# Shaping a minibinder against a DinB-like domain-containing protein

A protein surface built largely from loops poses an awkward chemical problem. At this site on a DinB-like domain-containing protein, aromatic rings, acidic and basic side chains, and backbone groups lie close together. A binder must cover nonpolar surface without stranding polar groups that water would otherwise satisfy.

All structures and binding effects described here are computed, and none is measured.

Target sequence: MTAPKQTLLRYLGKERAALLATLDGLDDRQVRWPLTPSGTNLLGIVKHTASVSLGYFGETFGRDHGQALPWFDEDAELNADMWATADESREQIVALYEESARQADATIEALELDSPGRVPWWRPEKADVTLGQIIVHMIAETAHHAGHADIVRELLLDAPPTQDPNLPGWTPERWAAYRTQLEQIADAAHSGR

Starting binder sequence: SRRRERILRKIRRRLRRAIQMGAPDFNLEEYLIDEMYEYFGDPNPEPIEDIRRIYEEYRDELR

This is the structural model for those sequences.
């Protein structure tokens, strides 16, 4: 495997792991709980990302992923890929996610970065792509959703993340003072016009 | 016609999938024009009402 392909695989794997880790230690209600007006929830993000990965690394390159994705059926509810139904367990969604990663890695290992593909749901004029482009697309997609999941998790737990190396290890009291300072600065910016 | 309706259902399905799967620089109107061209050939006035109907189903104001 070439060094550029190894780098892309490492970044994609890092983002996949970051997203999946947001489920750790949460119960089945928490992973389904909607945290935004648009219904954003952790298990839905995992389901969505798995589904997207299967399409981009499968269909784009003529590979059949073999998974039933009924939330893409013509009669499925809009946004059906963004939440797990009562009959879709956390274990099933995580298994789908792990299978999507395995299949994506298989496609990446089997092809070259300049190998051609065609995205069936993109505009015809833009649908011709390369493997390298699709890996970058999926890194961006996965990272974007992992960022959303991090925030959703923080809101669910009402606490700063415990394993973010980019944040200080402050006490809850210091975090509260920090937030108060930020609110005061924001208020001053509005009043200062 | 039955052929026209079958094609419009395909376009709705593809649009729905494009929205669910994501696409770079997505623009709904441009997407629909390209899909109509792909399935009906050159743009012509006959599909315009069908384009408008599909477009309005996905705007915030309409169902």
């Amino acid at each position: 495997m070439t060094a550029p392909k190894q780098t892309l695989l490492r970044y994609l794997g890092k983002e996949r792991a970051a997203l999946l880790a947001t489920l750790d230690g949460l119960d089945d209600r928490q992973v389904r709980w909607p945290l935004t007006p648009s219904g954003t929830n952790l298990l839905g993000i995992v389901k969505h990302t798995a589904s997207v990965s299967l399409g981009y690394f499968g269909e784009t390159f003529g590979r059949d992923h073999g998974q039933a994705l009924p939330w893409f059926d013509e009669d499925a509810e809009l946004n059906a890929d963004m939440w797990a139904t009562a009959d879709e367990s956390r274990e099933q969604i995580v298994a789908l996610y792990e299978e999507s990663a395995r299949q994506a890695d298989a496609t990446i290992e089997a092809l070259e970065l300049d190998s051609p593909g065609r995205v069936p749901w993109w505009r015809p004029e833009k649908a011709d792509v390369t493997l390298g482009q699709i890996i970058v697309h999926m890194i961006a997609e996965t990272a974007h959703h992992a960022g959303h999941a991090d925030i959703v998790r923080e809101l669910l737990l009402d606490a700063p993340p415990t394993q973010d190396p980019n944040l200080p290890g402050w006490t809850p009291e210091r975090w509260a003072a920090y937030r108060t300072q930020l609110e005061q600065i924001a208020d001053a910016a509005h009043s200062g016009r | 016609s039955r052929r026209r309706e079958r094609i419009l259902r395909k376009i709705r399905r593809r649009l729905r999938r494009a929205i669910q799967m994501g696409a770079p620089d997505f623009n709904l109107e441009e997407y629909l024009i390209d899909e109509m061209y792909e399935y009906f050939g050159d743009p012509n006035p006959e599909p315009i009402e069908d384009i408008r109907r599909i477009y309005e189903e996905y705007r915030d104001e309409l169902r």

The binder has 63 residues and three helices, and it begins with no reliably modelled position on the target. Each mutant is made from, and compared with, the best design so far, called the incumbent.

## 1. R14->E

Binding to the target is examined for R14->E, in helix 1, and the predicted result is a loss relative to the incumbent. The mutation reverses a charge, but neither design docks convincingly, so no contact explains the loss. The starting design stays.

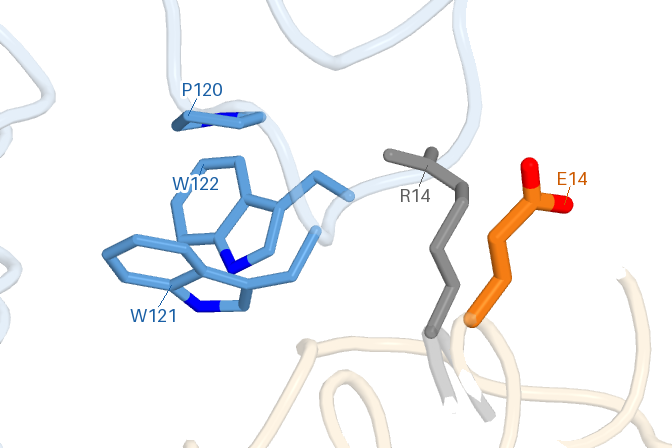
R14->E near target P120, W121 and W122, with the old side chain gray, the new one orange and target residues blue. These views use one predicted model apiece and draw its polar contacts as dashes; the discussion ignores those that don't recur across predictions.

## 2. Y58->G

The Y58->G mutant's modelled grip on the target is no tighter or looser than before. Helix 3 gives up an aromatic ring, but with docking still uncertain, little can be learned about its role. The mutation is not kept.

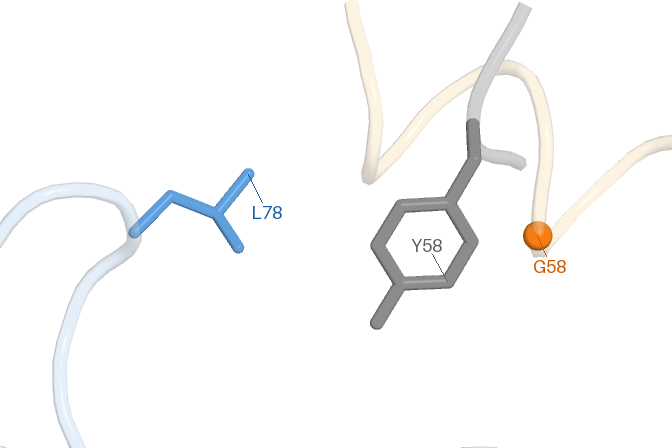
Y58->G shown with target L78.

## 3. R14->L + E38->Y

The predicted affinity of R14->L + E38->Y increases. A well-defined complex now appears, with L14 in helix 1 against target P120 and Y38 in helix 2 against target P124. Proline rings offer nonpolar surface, which plausibly suits leucine and tyrosine better than charged side chains. The two mutations share the credit, and this mutant becomes the incumbent.

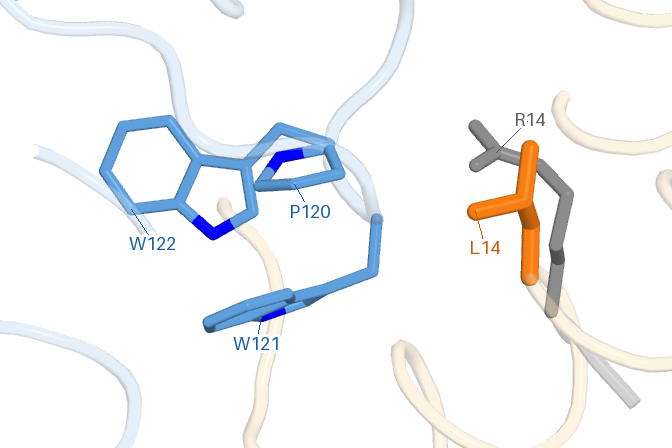
R14->L shown with target P120, W121 and W122.

## 4. Y31->F

For Y31->F, in helix 2, the computed result is a loss of binding relative to the incumbent. Binder Y31 hydrogen-bonds to the backbone of target W121 and lies against target R123. Phenylalanine keeps the ring but lacks the hydroxyl, and the docking becomes unreliable. This suggests that the hydrogen bond helps fix the binder in place, and tyrosine stays.

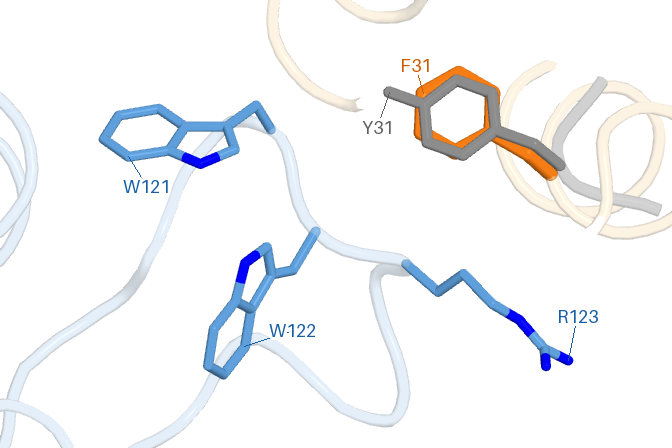
Y31->F shown with target W121, W122 and R123.

## 5. A23->L + D34->P + E35->K

The predicted grip of A23->L + D34->P + E35->K is far looser than before. In the incumbent, loop residue A23 grazes target W122. In helix 2, D34 forms a salt bridge with target R123 despite the like charge of target E125 nearby, and E35 rests on target P124.

The mutant has no dependable docking and is discarded. Proline removes the salt-bridging group and may distort the helix, though the added bulk at 23 or charge reversal at 35 could also contribute.

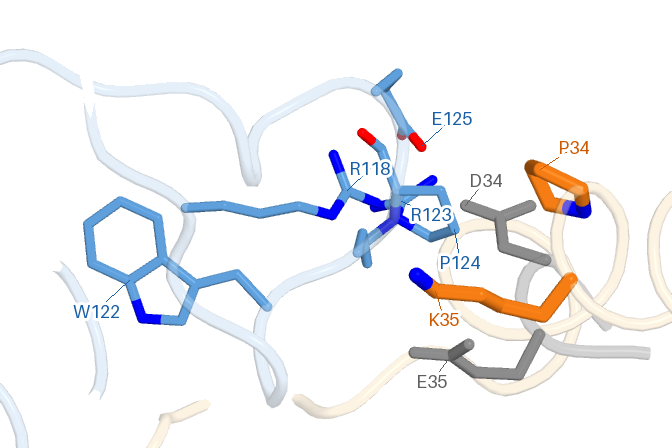
E35->K and D34->P laid onto the earlier design's pose, with target R118, W122, R123, P124 and E125.

## 6. P47->E

Computed affinity increases with P47->E, in helix 3. Neither residue makes lasting contact with the target. Elsewhere, binder L14 gains packing on target W121, while binder M21 loses its contacts with target G55 and Y56. These shifts do not clearly explain the gain, which may come indirectly from a change in helix 3. The mutation is carried forward.

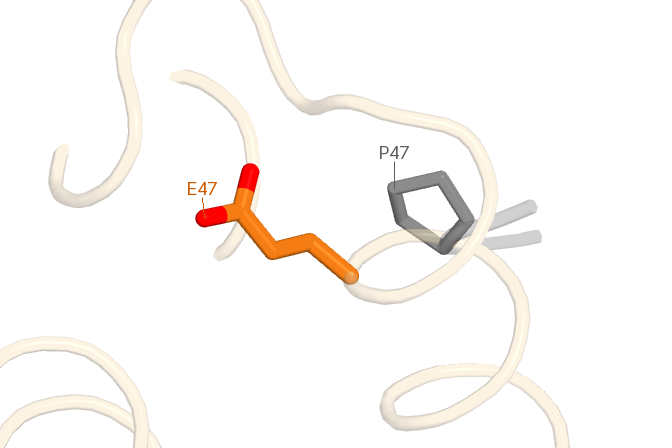
P47->E, with no target residue close enough to be drawn.

## 7. E30->D

Binding is next modelled for E30->D, in helix 2, and the result is parity with the incumbent. Binder E30 forms a salt bridge with target R123, which the shorter aspartate only brushes. That bridge therefore seems to contribute little. The incumbent is unchanged.

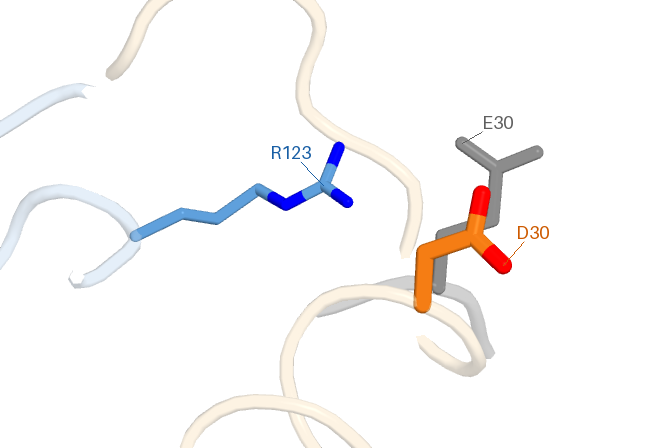
E30->D shown with target R123.

## 8. Q20->R + E30->M + Y38->F

The Q20->R + E30->M + Y38->F mutant's expected grip is much looser than before. Binder Q20, in helix 1, hydrogen-bonds to the backbone of target W71 and packs against target F72. Binder E30 pairs with target R123, and Y38 hydrogen-bonds to target R118 while covering P124.

All three polar interactions are disturbed at once, and no reliable complex remains. Since mutant 7 tolerates losing the E30 bridge, positions 20 and 38 are the likelier causes, but neither is isolated. None of the mutations is kept.

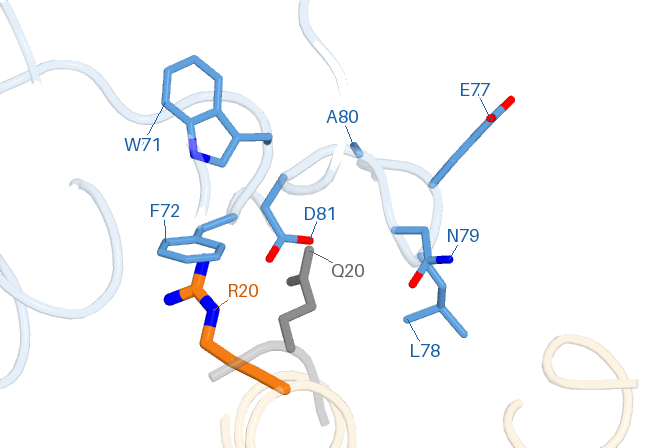
Q20->R laid onto the earlier design's pose, with target W71, F72, E77, L78, N79, A80 and D81.

## 9. D34->Y + L62->K

Predicted affinity decreases sharply with D34->Y + L62->K. Tyrosine packs on target R123 but cannot replace the aspartate's salt bridge, and in helix 3, K62 loses the leucine's faint contact with target L78.

Binder M21 gains a backbone hydrogen bond to target Y56, and binder Y58 meets target L78. However, binder L14 leaves target P120 and W121, and binder A18 also leaves W121. The binder appears to shift away from useful nonpolar packing, and the pair is dropped.

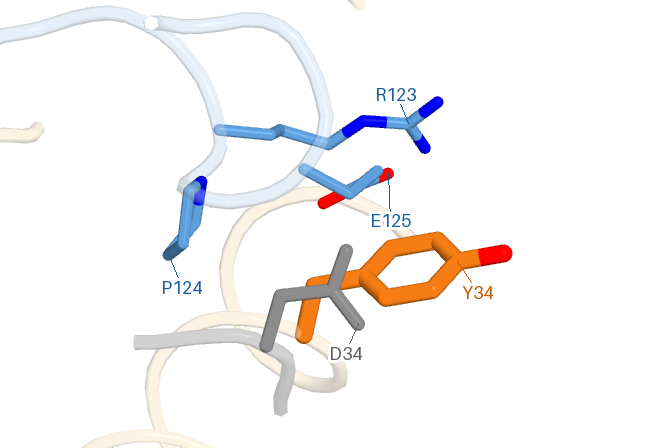
D34->Y shown with target R123, P124 and E125.

## 10. E35->F

For E35->F, the computed result is a gain in binding over the incumbent. Glutamate packs only on target P124, whereas phenylalanine spreads across target W122, R123 and P124. A broad ring probably covers this surface well without the cost of taking a charge out of water. The gain comes even though binder Y38 loses its hydrogen bond to target R118. F35 joins the incumbent.

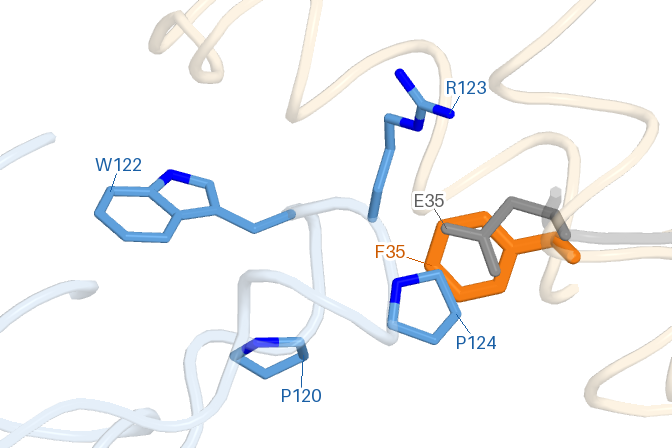
E35->F shown with target P120, W122, R123 and P124.

## 11. R16->K

The predicted grip of R16->K, in helix 1, is no tighter or looser than before. Both side chains hydrogen-bond to the backbone of target D73, E74 and A76, while packing moves from target E74 to L78. Either positive group seems able to satisfy the carbonyls of this acidic loop. Arginine is retained.

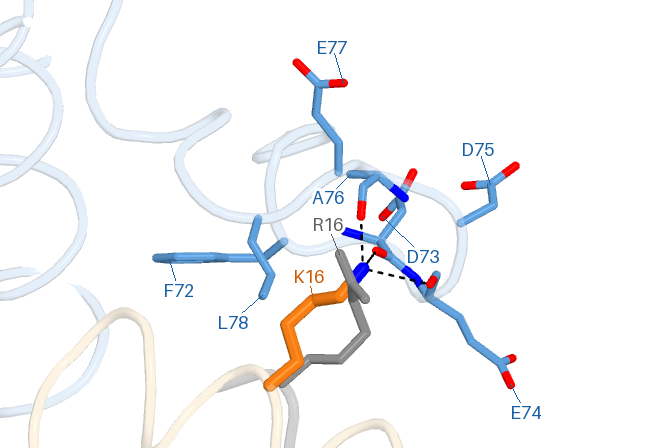
R16->K shown with target residues F72 through L78.

## 12. Y31->F + F35->A

Modelled affinity decreases greatly with Y31->F + F35->A. Binder F31 loses the hydrogen bond and keeps only a glancing contact with target W121, while A35 no longer reaches target W122, R123 or P124.

The binder's loop also lets go: G22 from target W121, A23 from W122, and D25 from its salt bridge with K126. Binder Y38 regains its bond to target R118, which does not compensate. In line with mutants 4 and 10, both original side chains appear to matter, and both stay.

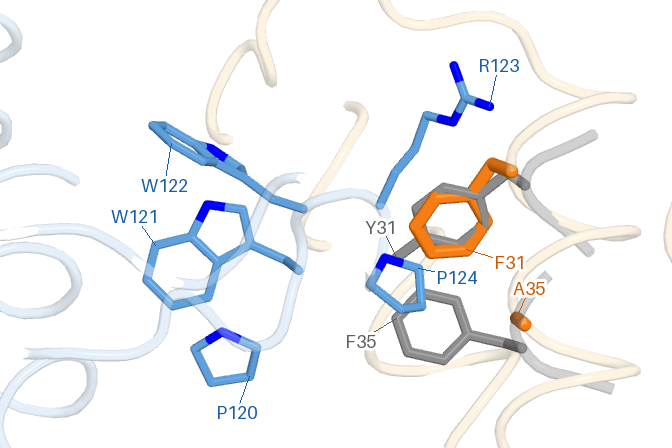
Y31->F and F35->A shown with target residues P120 through P124.

## 13. R17->L + D34->E

The binding predicted for R17->L + D34->E is on a par with the incumbent. In helix 1, L17 gives up the arginine's salt bridge to target E59 but still packs on target F72 and W121. Binder E34 keeps the bridge to target R123 and adds packing there, with target E125 still close.

Binder R13 and D25 also gain hydrogen bonds, to the backbone of target F72 and to target R123 respectively. Gains and losses may simply balance, and the pair is not adopted.

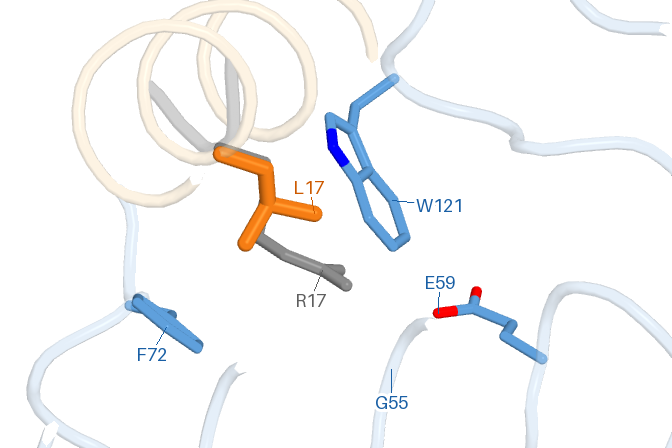
R17->L shown with target G55, E59, F72 and W121.

## 14. R17->L + E30->D + E61->L

The R17->L + E30->D + E61->L mutant's computed grip is tighter than before. Binder L17 again keeps the aromatic packing without the bridge to target E59, and D30 only brushes target R123. In helix 3, L61 touches target L78 more lightly than glutamate does. Binder Y38 recovers its hydrogen bond to target R118.

Leucine may sit more comfortably than arginine against aromatic rings, yet mutant 13 contains it and shows no gain. The contacts do not single out a cause, and all three mutations enter the incumbent.

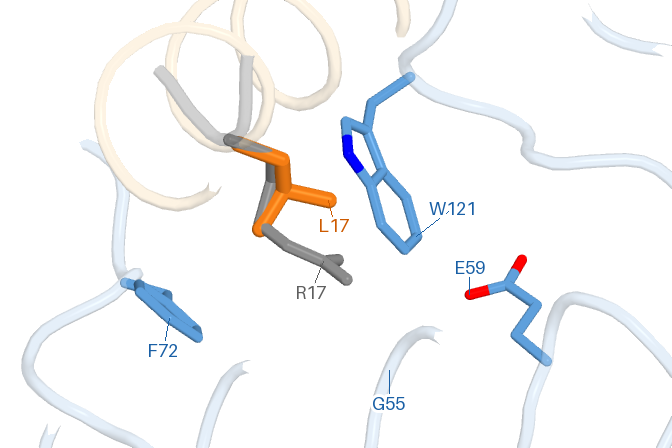
R17->L shown against target G55, E59, F72 and W121.

## 15. R16->E + A18->F

Expected affinity falls steeply with R16->E + A18->F, both in helix 1. Binder R16 hydrogen-bonds to the backbone of target E74 and A76 and packs on E74 and L78, while binder A18 just reaches target W121.

The mutant no longer docks reliably and is set aside. Glutamate cannot donate those hydrogen bonds and brings negative charge to an acidic loop, and phenylalanine may crowd the tryptophan. Either could be responsible.

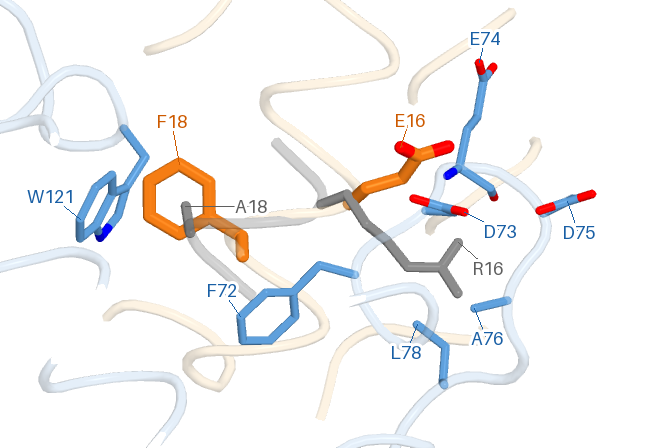
R16->E and A18->F laid onto the earlier design's pose, with target F72, D73, E74, D75, A76, L78 and W121.

## 16. L14->V + A23->M

For L14->V + A23->M, the modelled result is a loss of binding relative to the incumbent. The shorter V14 keeps target W121 but misses P120. Binder M23 extends from target W122 to R123, while neighboring binder P24 loses its packing on target K126. Too little reach at one position and too much at the other are both plausible causes. The incumbent stands.

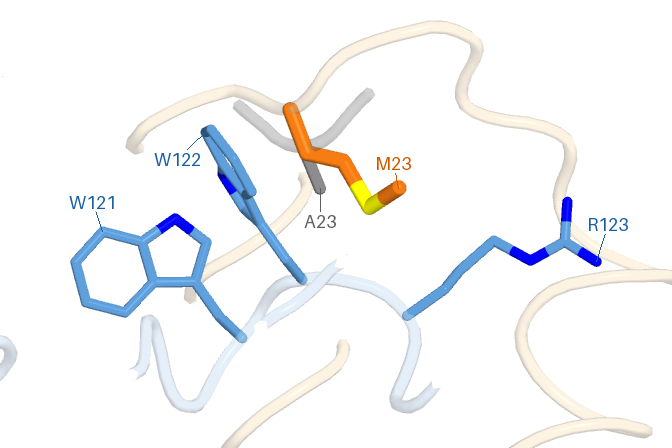
A23->M shown with target W121, W122 and R123.

## 17. A23->Q

The predicted grip of A23->Q is looser than before. Glutamine keeps the packing on target W122, adds packing on R123 and hydrogen-bonds to that residue's backbone. Binder R16 also gains a bond to the backbone of target E77.

However, binder P24 again loses target K126, as it does with methionine at 23. A long side chain here probably displaces the binder's loop, costing more than the added contacts return. Alanine stays.

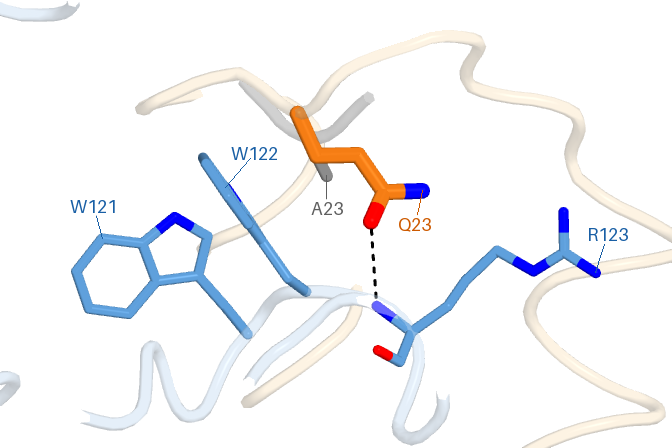
A23->Q shown with target W121, W122 and R123.

## 18. L17->Y + Y31->E

Computed affinity decreases markedly with L17->Y + Y31->E. In the incumbent, L17 packs on target F72 and W121, and Y31 hydrogen-bonds to the backbone of target W121 while lying against W121 and R123. The mutant has no trustworthy docking and is not kept. Glutamate removes both ring and hydroxyl at a position already known to be sensitive, so the loss cannot show whether tyrosine fits at 17.

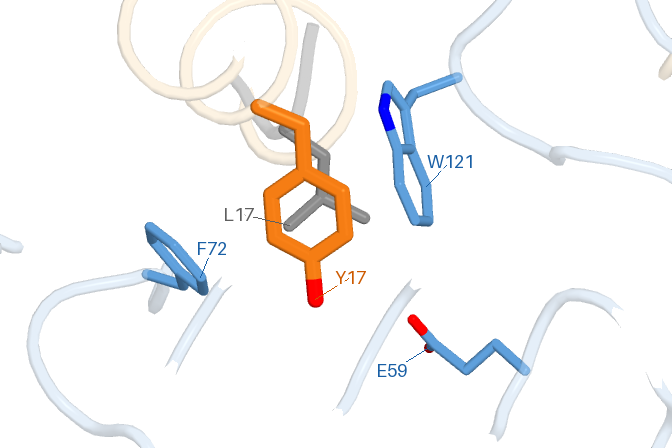
L17->Y shown with target E59, F72 and W121.

## The resulting design

Mutant 14 is the best overall, with a confidently modelled interface and far better predicted binding than the start. It carries R14->L, R17->L, E30->D, E35->F, E38->Y, P47->E and E61->L.

Final binder sequence: SRRRERILRKIRRLLRLAIQMGAPDFNLEDYLIDFMYYYFGDPNPEEIEDIRRIYEEYRDLLR

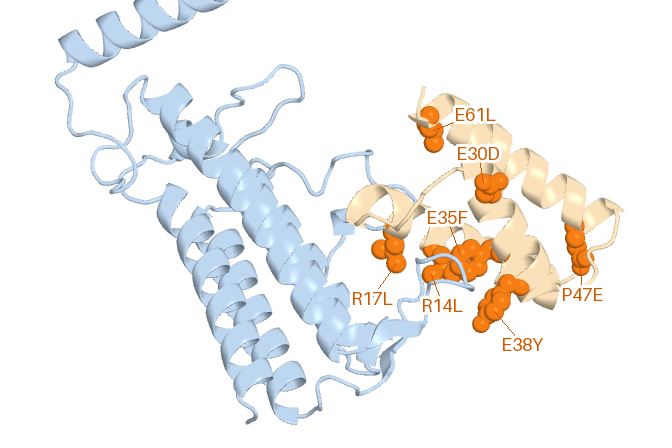
The whole final complex, with the target pale blue, the binder pale orange and side chains that differ from the start as orange spheres.

## What this target wants from a binder

The predictions favor nonpolar coverage of the target's P120 to P124 loop and nearby F72. Binder L14, L17 and M21 gather around target W121, while F35 covers target W122 and P124, with Y38 also on P124.

They also favor polar groups that meet the target's backbone: tyrosine at binder position 31 for target W121, and arginine or lysine at 16 for the acidic loop around target E74. Binder Q20 bonds to target W71 and D81, although it is never tested alone. Aspartate or glutamate at 34 pairs with target R123, whereas the salt bridges from binder positions 17 and 30 appear dispensable.

Alanine is favored at 23, where it leaves binder P24 and D25 against target K126. The changes to avoid are a long side chain there and loss of the hydroxyl at 31. On the weaker evidence of combined mutations, the predictions also disfavor an acid at 16, bulk at 18, a smaller side chain at 14 or 35, and removal of the acid at 34.